The binder, a nanobody, covers a helical face of a Fis family transcriptional regulator from Burkholderia, where acidic and hydrophobic side chains lie together, along with a loop near the target's C-terminus.

Target sequence: MDQVRSLSLKHHLALAALDTGRGDIATIVILSNVLQLSVYLDVSGDLELFRRSEVALDECVARAGQGGPWMLTDDERTALKTLVVAHDRQLATVPTHRYLDALERAQRANTLDFRVPAHSQG

Starting binder: QLQLVESGGGLVQAGGSLRLSCTASGSRSIMGWFRQGPGKEREFVAYIYSLNGSTYYADSVKGRFTISRDNAKNTLYLQMNSLKSEDTAVYYCAAWTILLILSPPVWGKGTRVTVSS

A model of the two together, with the target as the first chain:
């Protein structure tokens, strides 16, 4: 229970930092991990929240790379707030072993080379 | 939605140069170029990461091609030097997210490059 509260605080502080223009790449990494774990722990099969959250994080990085502030648009803030709240429910309900399995899966994915951009079509 | 429009393709002699452009109506943190030669699968050429400007190239083009971006114009470039007949292809601009898990890449319609000997 104390670890759940500590994780939730960490996630909400990261979101608040982006919301006030005080974010950085570490903030993005924290929220990206929340997204990845939320996807691994999801049982609903409704992926639209996760897709919007992925784009929100990515557009924030893109603007920062173009010299803009580390800030969220209103739509991005809504998506990421919804994500973090949804993850709070997962943290409160998911058994510890399932959370640790999802975390290990995320850590293995993050030790691979930067995601390969060479997806072929056609 | 995000749209990508390529330009700058054409006919060029081997050893020559071309510069491709891709104008974007929005952004993703990673933008790049792929190409598809006759009878071949689409293959990676180069990409640029918006956050730190890092660039990555396929081995077949390293040293000859340079990817860059003009943030003010939201335009991606591919400078192609020392062109070879093997570089003949339709070149596609692409934009994608860092995670590349849930949101598919966005693709342009392509611009044709023909390298003659």
């Amino acid at each position: 229970m104390d670890q759940v509260r500590s994780l939730s605080l960490k996630h909400h502080l990261a979101l608040a930092a982006l919301d006030t223009g005080r974010g950085d790449i570490a903030t993005i990494v924290i929220l990206s991990n929340v997204l990845q774990l939320s996807v691994y722990l999801d049982v609903s099969g409704d992926l639209e929240l996760f897709r919007r959250s992925e784009v929100a994080l990515d557009e924030c990085v893109a603007r920062a790379g173009q010299g803009g502030p580390w800030m969220l648009t209103d739509d991005e803030r809504t998506a990421l707030k919804t994500l973090v709240v949804a993850h709070d429910r997962q943290l409160a309900t998911v058994p510890t072993h399932r959370y640790l399995d999802a975390l290990e899966r995320a850590q293995r994915a993050n030790t691979l080379d930067f995601r390969v951009p060479a997806h072929s079509q056609g | 939605q995000l749209q990508l429009v390529e330009s700058g393709g054409g006919l060029v002699q081997a050893g020559g140069s071309l510069r491709l452009s891709c104008t974007a109506s929005g952004s993703r943190s990673i933008m790049g170029w792929f190409r598809q030669g006759p009878g071949k699968e689409r293959e990676f050429v180069a990409y640029i990461y918006s956050l730190n400007g890092s660039t990555y190239y396929a081995d077949s083009v390293k040293g000859r091609f340079t990817i860059s971006r003009d943030n003010a114009k939201n335009t991606l470039y591919l400078q192609m030097n020392s062109l070879k007949s093997e570089d003949t292809a339709v070149y596609y601009c692409a934009a994608w997210t860092i995670l590349l898990i849930l949101s598919p890449p966005v693709w342009g319609k392509g611009t044709r490059v023909t390298v003659s000997s």

All structures and outcomes here are computed, not measured, and come from assessing predicted interfaces. Numbering is sequential along each chain, with no antibody scheme, and "position" always refers to the binder. Each step edits the current lead, the best design so far, and is compared with it.

## Step 1: positions 102 and 103

Binder L102 rests against target L47, F50 and R51, and both it and binder S103 hydrogen-bond to target E54. With L to I at position 102 and S to T at position 103, would predicted binding get stronger?

Yes, it would, and this variant becomes the current lead. The E54 bonds persist, while the isoleucine adds packing on target E54 and the threonine on target V55. Branched side chains may fit this helix more snugly, though neither edit is isolated here.

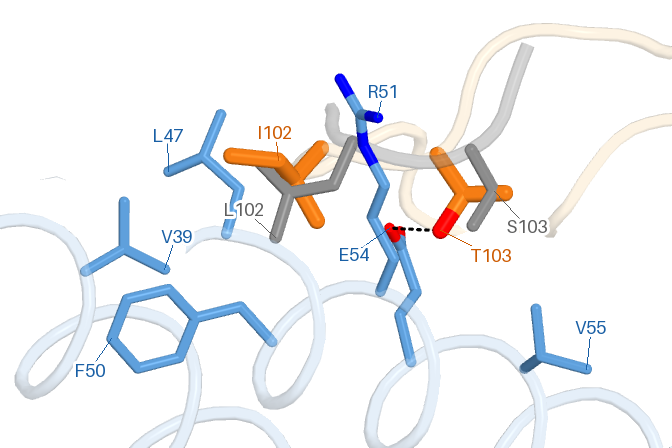
L to I at position 102 and S to T at position 103, with old side chains gray, new ones orange, and target residues, including E54 and V55, blue. Here and below, any dashes link polar atoms that lie close in one sampled model; the text counts only contacts that most of the models share.

## Step 2: position 102

Binder I102 touches target L47, F50, R51 and E54. What is the verdict on I to L at position 102: tighter, looser or the same?

About the same, by prediction, so the lead stays. Leucine keeps these contacts except the packing on E54, which suggests that binder T103 supplied most of the previous gain.

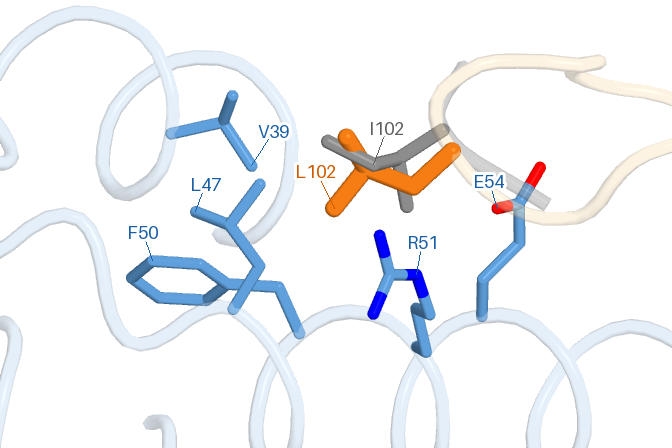
I to L at position 102, beside target L47, F50 and R51.

## Step 3: positions 29 and 52

Binder S29 hydrogen-bonds to target D58, while binder N52 has no lasting contact. A colleague thinks S to H at position 29 with N to I at position 52 weakens binding. Is that so?

Yes, predicted binding is far weaker, and the binder cannot be placed reliably. Histidine may be too bulky for serine's place, but either edit could be responsible.

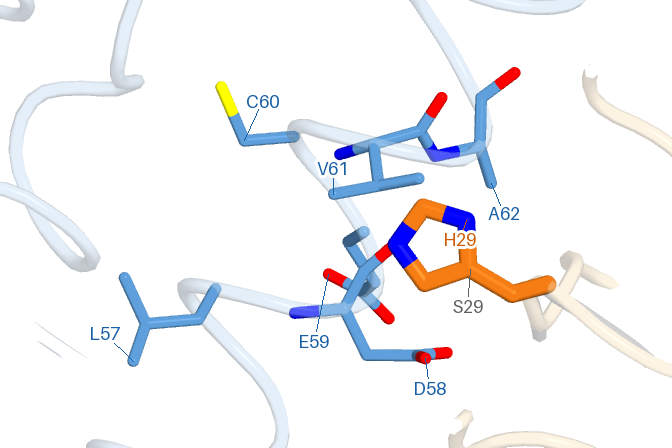
S to H at position 29, laid onto the earlier pose near target D58 and V61.

## Step 4: positions 30 and 49

Binder I30 and Y49 both lean on target F114. Would I to V at position 30 with Y to I at position 49 strengthen binding?

Yes, modelled binding strengthens, and both edits carry forward. Binder I49 still meets F114, while V30 has no steady partner. Elsewhere, binder E41 gains a hydrogen bond to target H119, and binder L99 reaches target S32. The smaller pair may let the target's loop settle more comfortably.

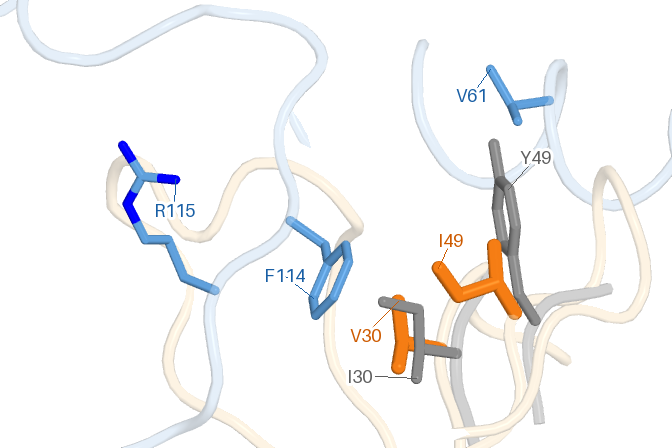
I to V at position 30 and Y to I at position 49, near target F114.

## Step 5: position 103

Binder T103 hydrogen-bonds to target E54 and touches V55. Does T to Y at position 103 leave binding tighter, looser or the same?

Much looser, as predicted by the computation, with no dependable bound arrangement. Tyrosine's hydroxyl sits beyond a large ring, probably too far out to replace threonine's.

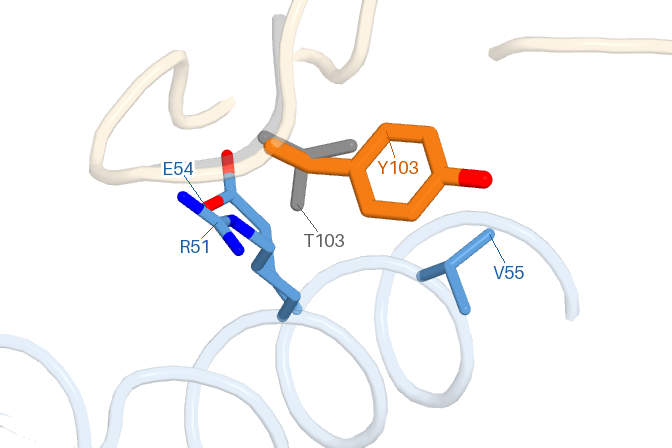
T to Y at position 103, beside target R51, E54 and V55.

## Step 6: positions 29 and 103

Binder S29 and T103 hydrogen-bond to target D58 and E54, respectively. Is a colleague right to expect poorer binding from S to D at position 29 with T to H at position 103?

Yes, computed binding is far poorer, and the pose is uncertain. Aspartate may repel D58, and histidine may fit badly beside E54, but their effects cannot be separated.

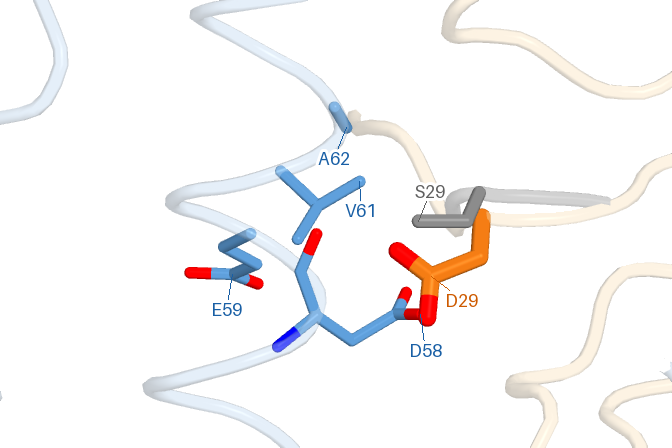
S to D at position 29, laid onto the earlier pose near target D58 and E59.

## Step 7: positions 29 and 31

Binder S29 holds target D58 through both backbone and side chain, whereas binder M31 has no steady target contact. Would S to A at position 29 with M to L at position 31 strengthen binding?

No, it is predicted to weaken greatly. Alanine keeps only the backbone bond to D58, and binder E41 lets go of target H119. The missing hydroxyl is a likely cause, although the leucine could also disturb the binder internally.

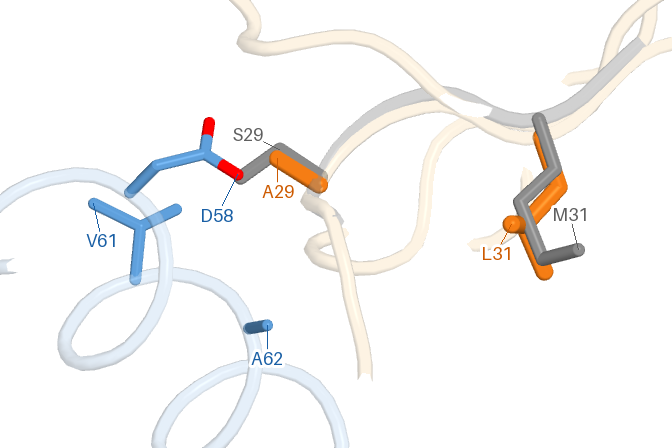
S to A at position 29 and M to L at position 31, near target D58.

## Step 8: positions 50 and 97

Binder S50 grazes target A62 and G65. Binder T97 lies against target E54 and D58, hydrogen-bonding to E54. With S to D at position 50 and T to L at position 97, is binding tighter, looser or the same?

Far looser in the prediction, with no trustworthy pose. Leucine removes a hydroxyl between two acids, and aspartate brings negative charge toward an acidic helix. Either could hurt.

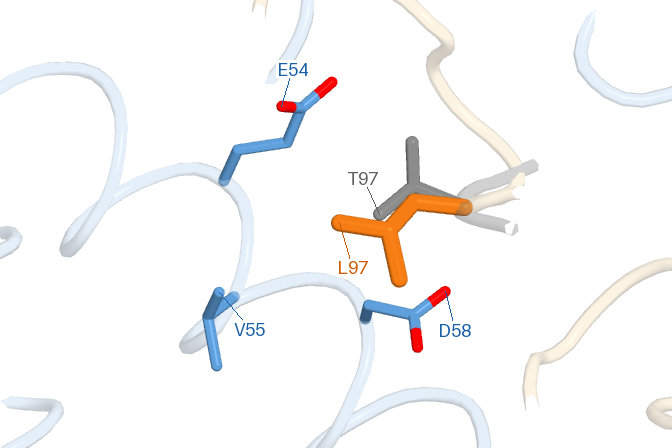
T to L at position 97, beside target E54, V55 and D58.

## Step 9: positions 100 and 102

Binder L100 contacts target R115 and P117, binder I102 contacts target L47, F50 and R51, and both backbones bond to target E54. Does L to T at position 100 with I to Y at position 102 weaken binding, as a colleague suspects?

Yes, predicted binding falls sharply, and no clear pose emerges. Threonine offers less hydrophobic surface, and tyrosine may overfill its site.

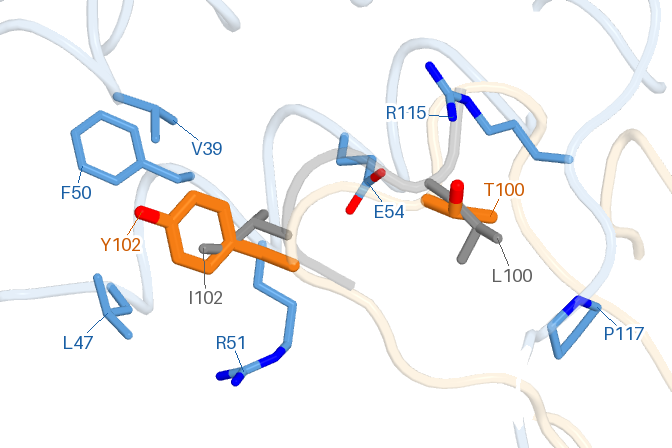
L to T at position 100 and I to Y at position 102, near target F50, E54 and P117.

## Step 10: position 101

Binder I101 touches target L35, Q36 and E54. Would I to L at position 101 make binding stronger?

Yes, predicted binding is stronger, and the edit joins the current lead. Leucine trades packing on E54 for target V39 while keeping its backbone bond to E54. Binder V30 now meets target F114, and binder S50 bonds to the backbone of target A62. Branching farther from the backbone probably suits this hydrophobic patch.

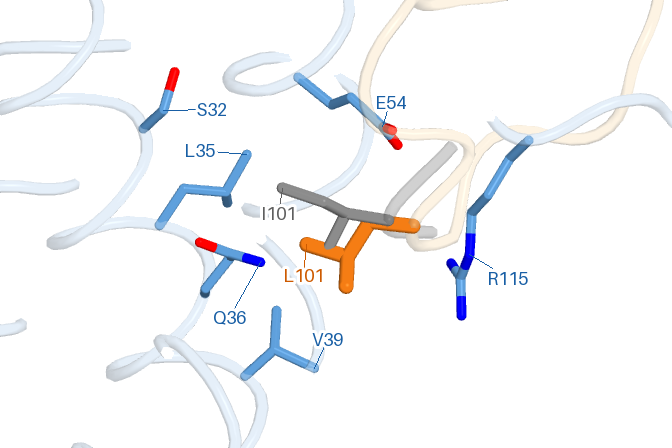
I to L at position 101, beside target L35, Q36 and V39.

## Step 11: positions 29 and 97

The hydroxyls of binder S29 and T97 bond to target D58 and E54, respectively. What is the verdict on S to Y at position 29 with T to D at position 97: tighter, looser or the same?

Much looser as modelled, with the binder's placement unresolved. Crowding by tyrosine and repulsion between aspartate and the target's acids are both plausible.

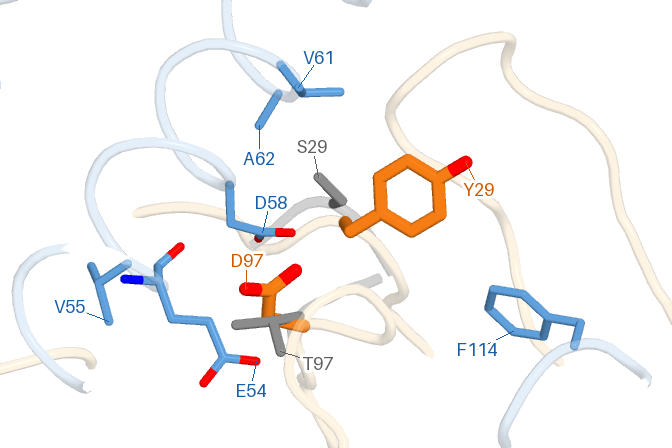
S to Y at position 29 and T to D at position 97, laid onto the earlier pose near target E54 and D58.

## Step 12: position 96

Binder W96 covers target V116 and P117 and hydrogen-bonds to the backbone of R115. A colleague expects W to G at position 96 to weaken binding. Do the predictions agree?

Yes, and by a wide margin. Glycine only brushes target D58. Binder Y47 leaves target F114, binder L99 loses its bond to target R115, and binder S29 loses its bond to the backbone of D58. The indole ring seems to support contacts well beyond its own.

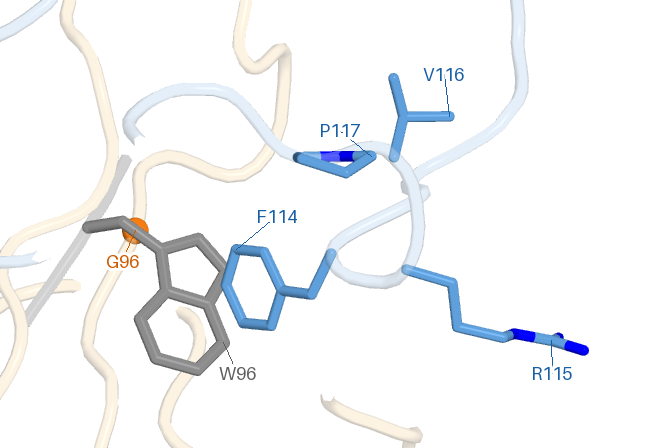
W to G at position 96, beside target R115, V116 and P117.

## Step 13: position 96 again

Binder W96 still lies along target R115 to P117 in the current lead. Would W to Q at position 96 strengthen binding?

No, it is predicted to weaken instead. Glutamine touches target F114, but binder F34, F44 and L99 lose their respective contacts with target P117, V116 and R115. It probably fills some of the space glycine leaves empty, without matching tryptophan's broad face.

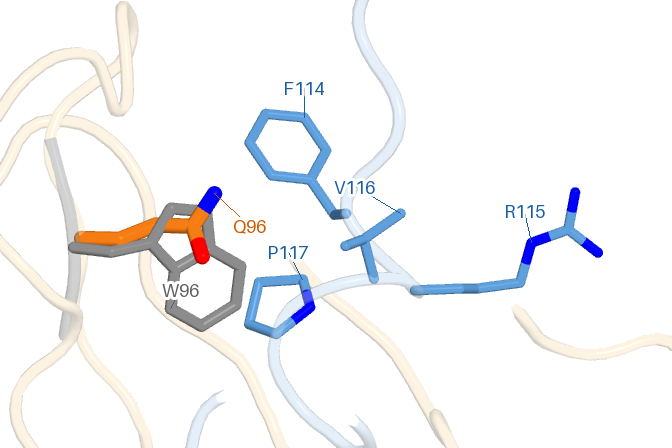
W to Q at position 96, beside target F114 through P117.

## Step 14: positions 97 and 102

Binder T97 sits between target E54 and D58, and binder I102 now touches target V39, F50 and R51. Is binding tighter, looser or the same after T to R at position 97 with I to L at position 102?

Far looser, by prediction, even though arginine forms a salt bridge with D58. Threonine's hydrogen bond to E54 disappears, as does the salt bridge from binder R28 to target E59. Leucine keeps its contacts and was neutral in step 2, so arginine is the likelier cause.

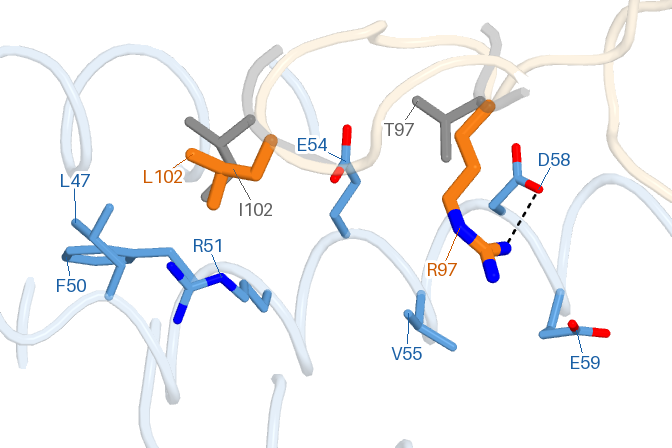
T to R at position 97 and I to L at position 102, near target F50, E54 and D58.

## Step 15: positions 100 and 102

Binder L100 rests on target R115, V116 and P117, and binder I102 on target V39, F50 and R51. Is a colleague right that L to F at position 100 with I to L at position 102 weakens binding?

No, predicted binding is comparable, and the lead stays. Both positions keep their partners, with leucine adding target L47. Binder W96 replaces I49 against target F114, and binder W107 reaches target P117. Position 100 apparently has room for a ring.

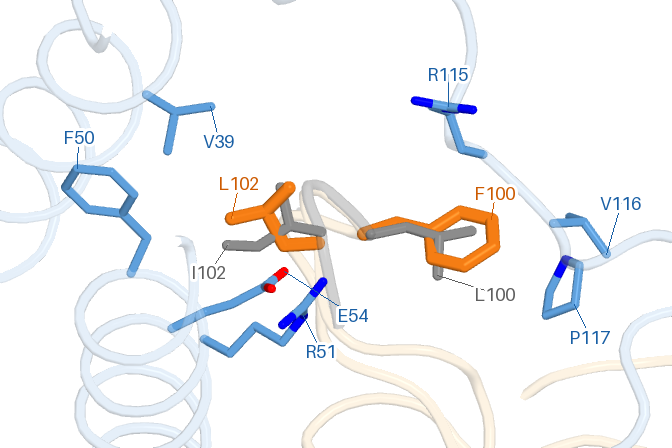
L to F at position 100 and I to L at position 102, near target F50, V116 and P117.

## Step 16: positions 50 and 99

Binder S50 bonds to the backbone of target A62, and the backbone of binder L99 to target R115. Would S to D at position 50 with L to R at position 99 strengthen binding?

No, computed binding weakens greatly. Aspartate bonds to target Q66, while arginine touches target S32 and bonds to N33 and Q36. However, both original bonds vanish, along with the backbone bond from binder L100 to target E54. The new partners may pull the binder's loop out of register.

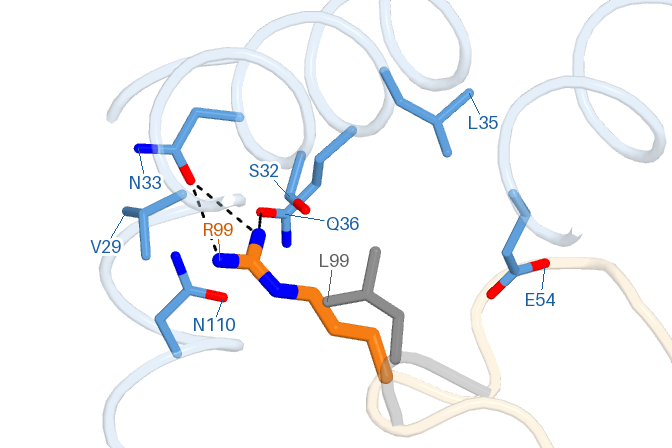
L to R at position 99, beside target S32, N33 and Q36.

## Step 17: position 101

Binder L101 nestles against target L35, Q36 and V39. Does L to M at position 101 make binding tighter, looser or the same?

Looser, in the prediction. Methionine reaches target Y40 but gives up L35, and binder V30 loses target F114. An unbranched, flexible chain probably fills this patch less well.

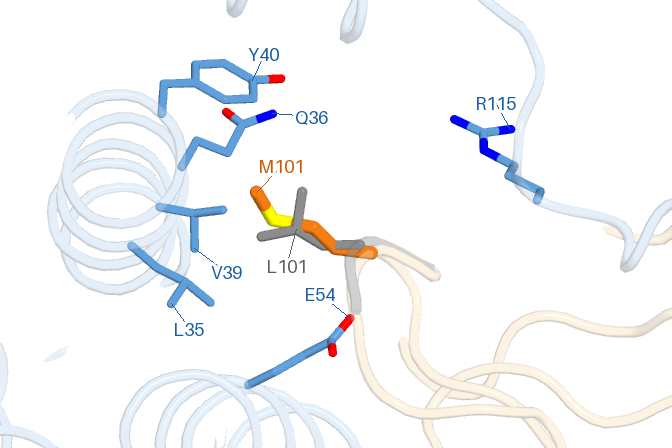
L to M at position 101, beside target L35, V39 and Y40.

## Step 18: positions 102 and 103

Binder I102 touches target V39, F50 and R51, while binder T103 engages target E54 and V55. A colleague thinks I to L at position 102 with T to S at position 103 binds more poorly. Is that true?

Yes, modelled binding is poorer. Leucine adds target L47, and serine keeps the E54 bonds and adds one to the backbone of target R51, but V55 is lost. Together with step 2, this suggests that threonine's methyl group matters.

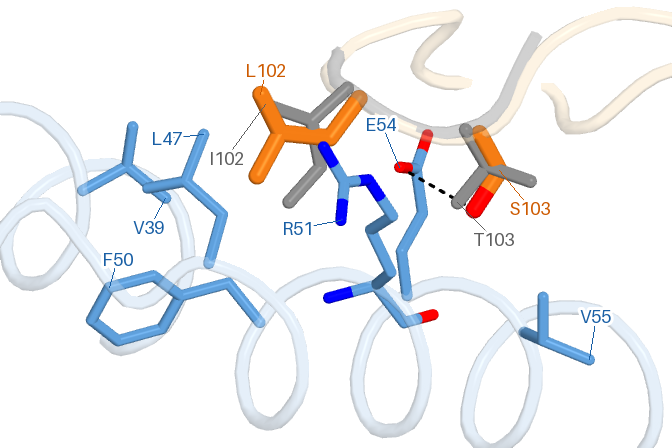
I to L at position 102 and T to S at position 103, near target R51, E54 and V55.

## Step 19: position 102

Binder I102 fits against target V39, F50 and R51. Would I to Y at position 102 alone strengthen binding?

No, predicted binding is far weaker. Tyrosine touches target L35 and V39 and makes backbone bonds to R51 and E54, but no longer packs against F50 or R51. Binder L101 loses L35 and V39, and binder V30 loses target F114. The ring appears to displace its neighbour, which may also help explain step 9.

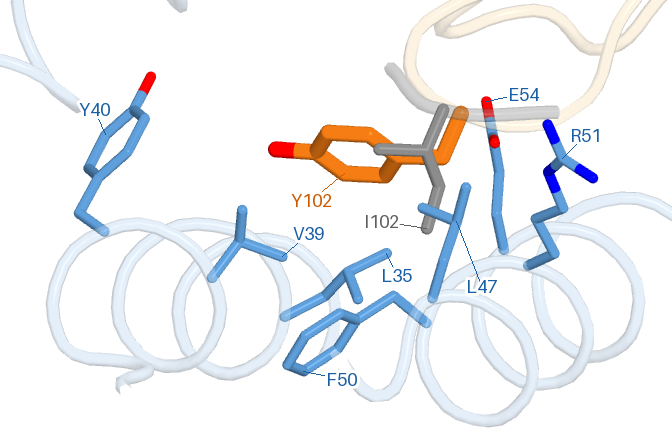
I to Y at position 102, near target L35, V39 and F50.

## What this target wants

The best design is the lead from step 10, carrying V30, I49, L101, I102 and T103. It is predicted to bind far better than the start, with moderate confidence in the modelled interface.

Final binder: QLQLVESGGGLVQAGGSLRLSCTASGSRSVMGWFRQGPGKEREFVAYIISLNGSTYYADSVKGRFTISRDNAKNTLYLQMNSLKSEDTAVYYCAAWTILLLITPPVWGKGTRVTVSS

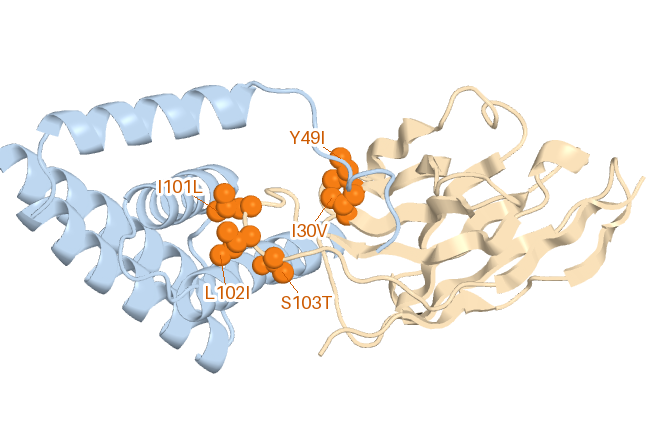
The whole final complex, with the target pale blue, the binder pale orange and side chains that differ from the start as orange spheres.

The predictions favor a binder that meets target E54 and D58 with backbone hydrogen bonds, notably from positions 98 and 100 to 103, and with small hydroxyl side chains: serine at position 29 and threonine at positions 97 and 103.

On the hydrophobic patch around target L35, V39 and F50, they favor leucine at position 101 and isoleucine or leucine at position 102. Against the target loop from F114 to P117, they favor tryptophan at position 96, leucine or phenylalanine at position 100, and valine and isoleucine at positions 30 and 49, tested only as a pair.

They disfavor tyrosine at positions 102 and 103, methionine at position 101, and glycine or glutamine at position 96. Paired edits also argue against bulk or charge at positions 29 and 97, and against new charged contacts at positions 50 and 99 that come at the cost of existing backbone bonds.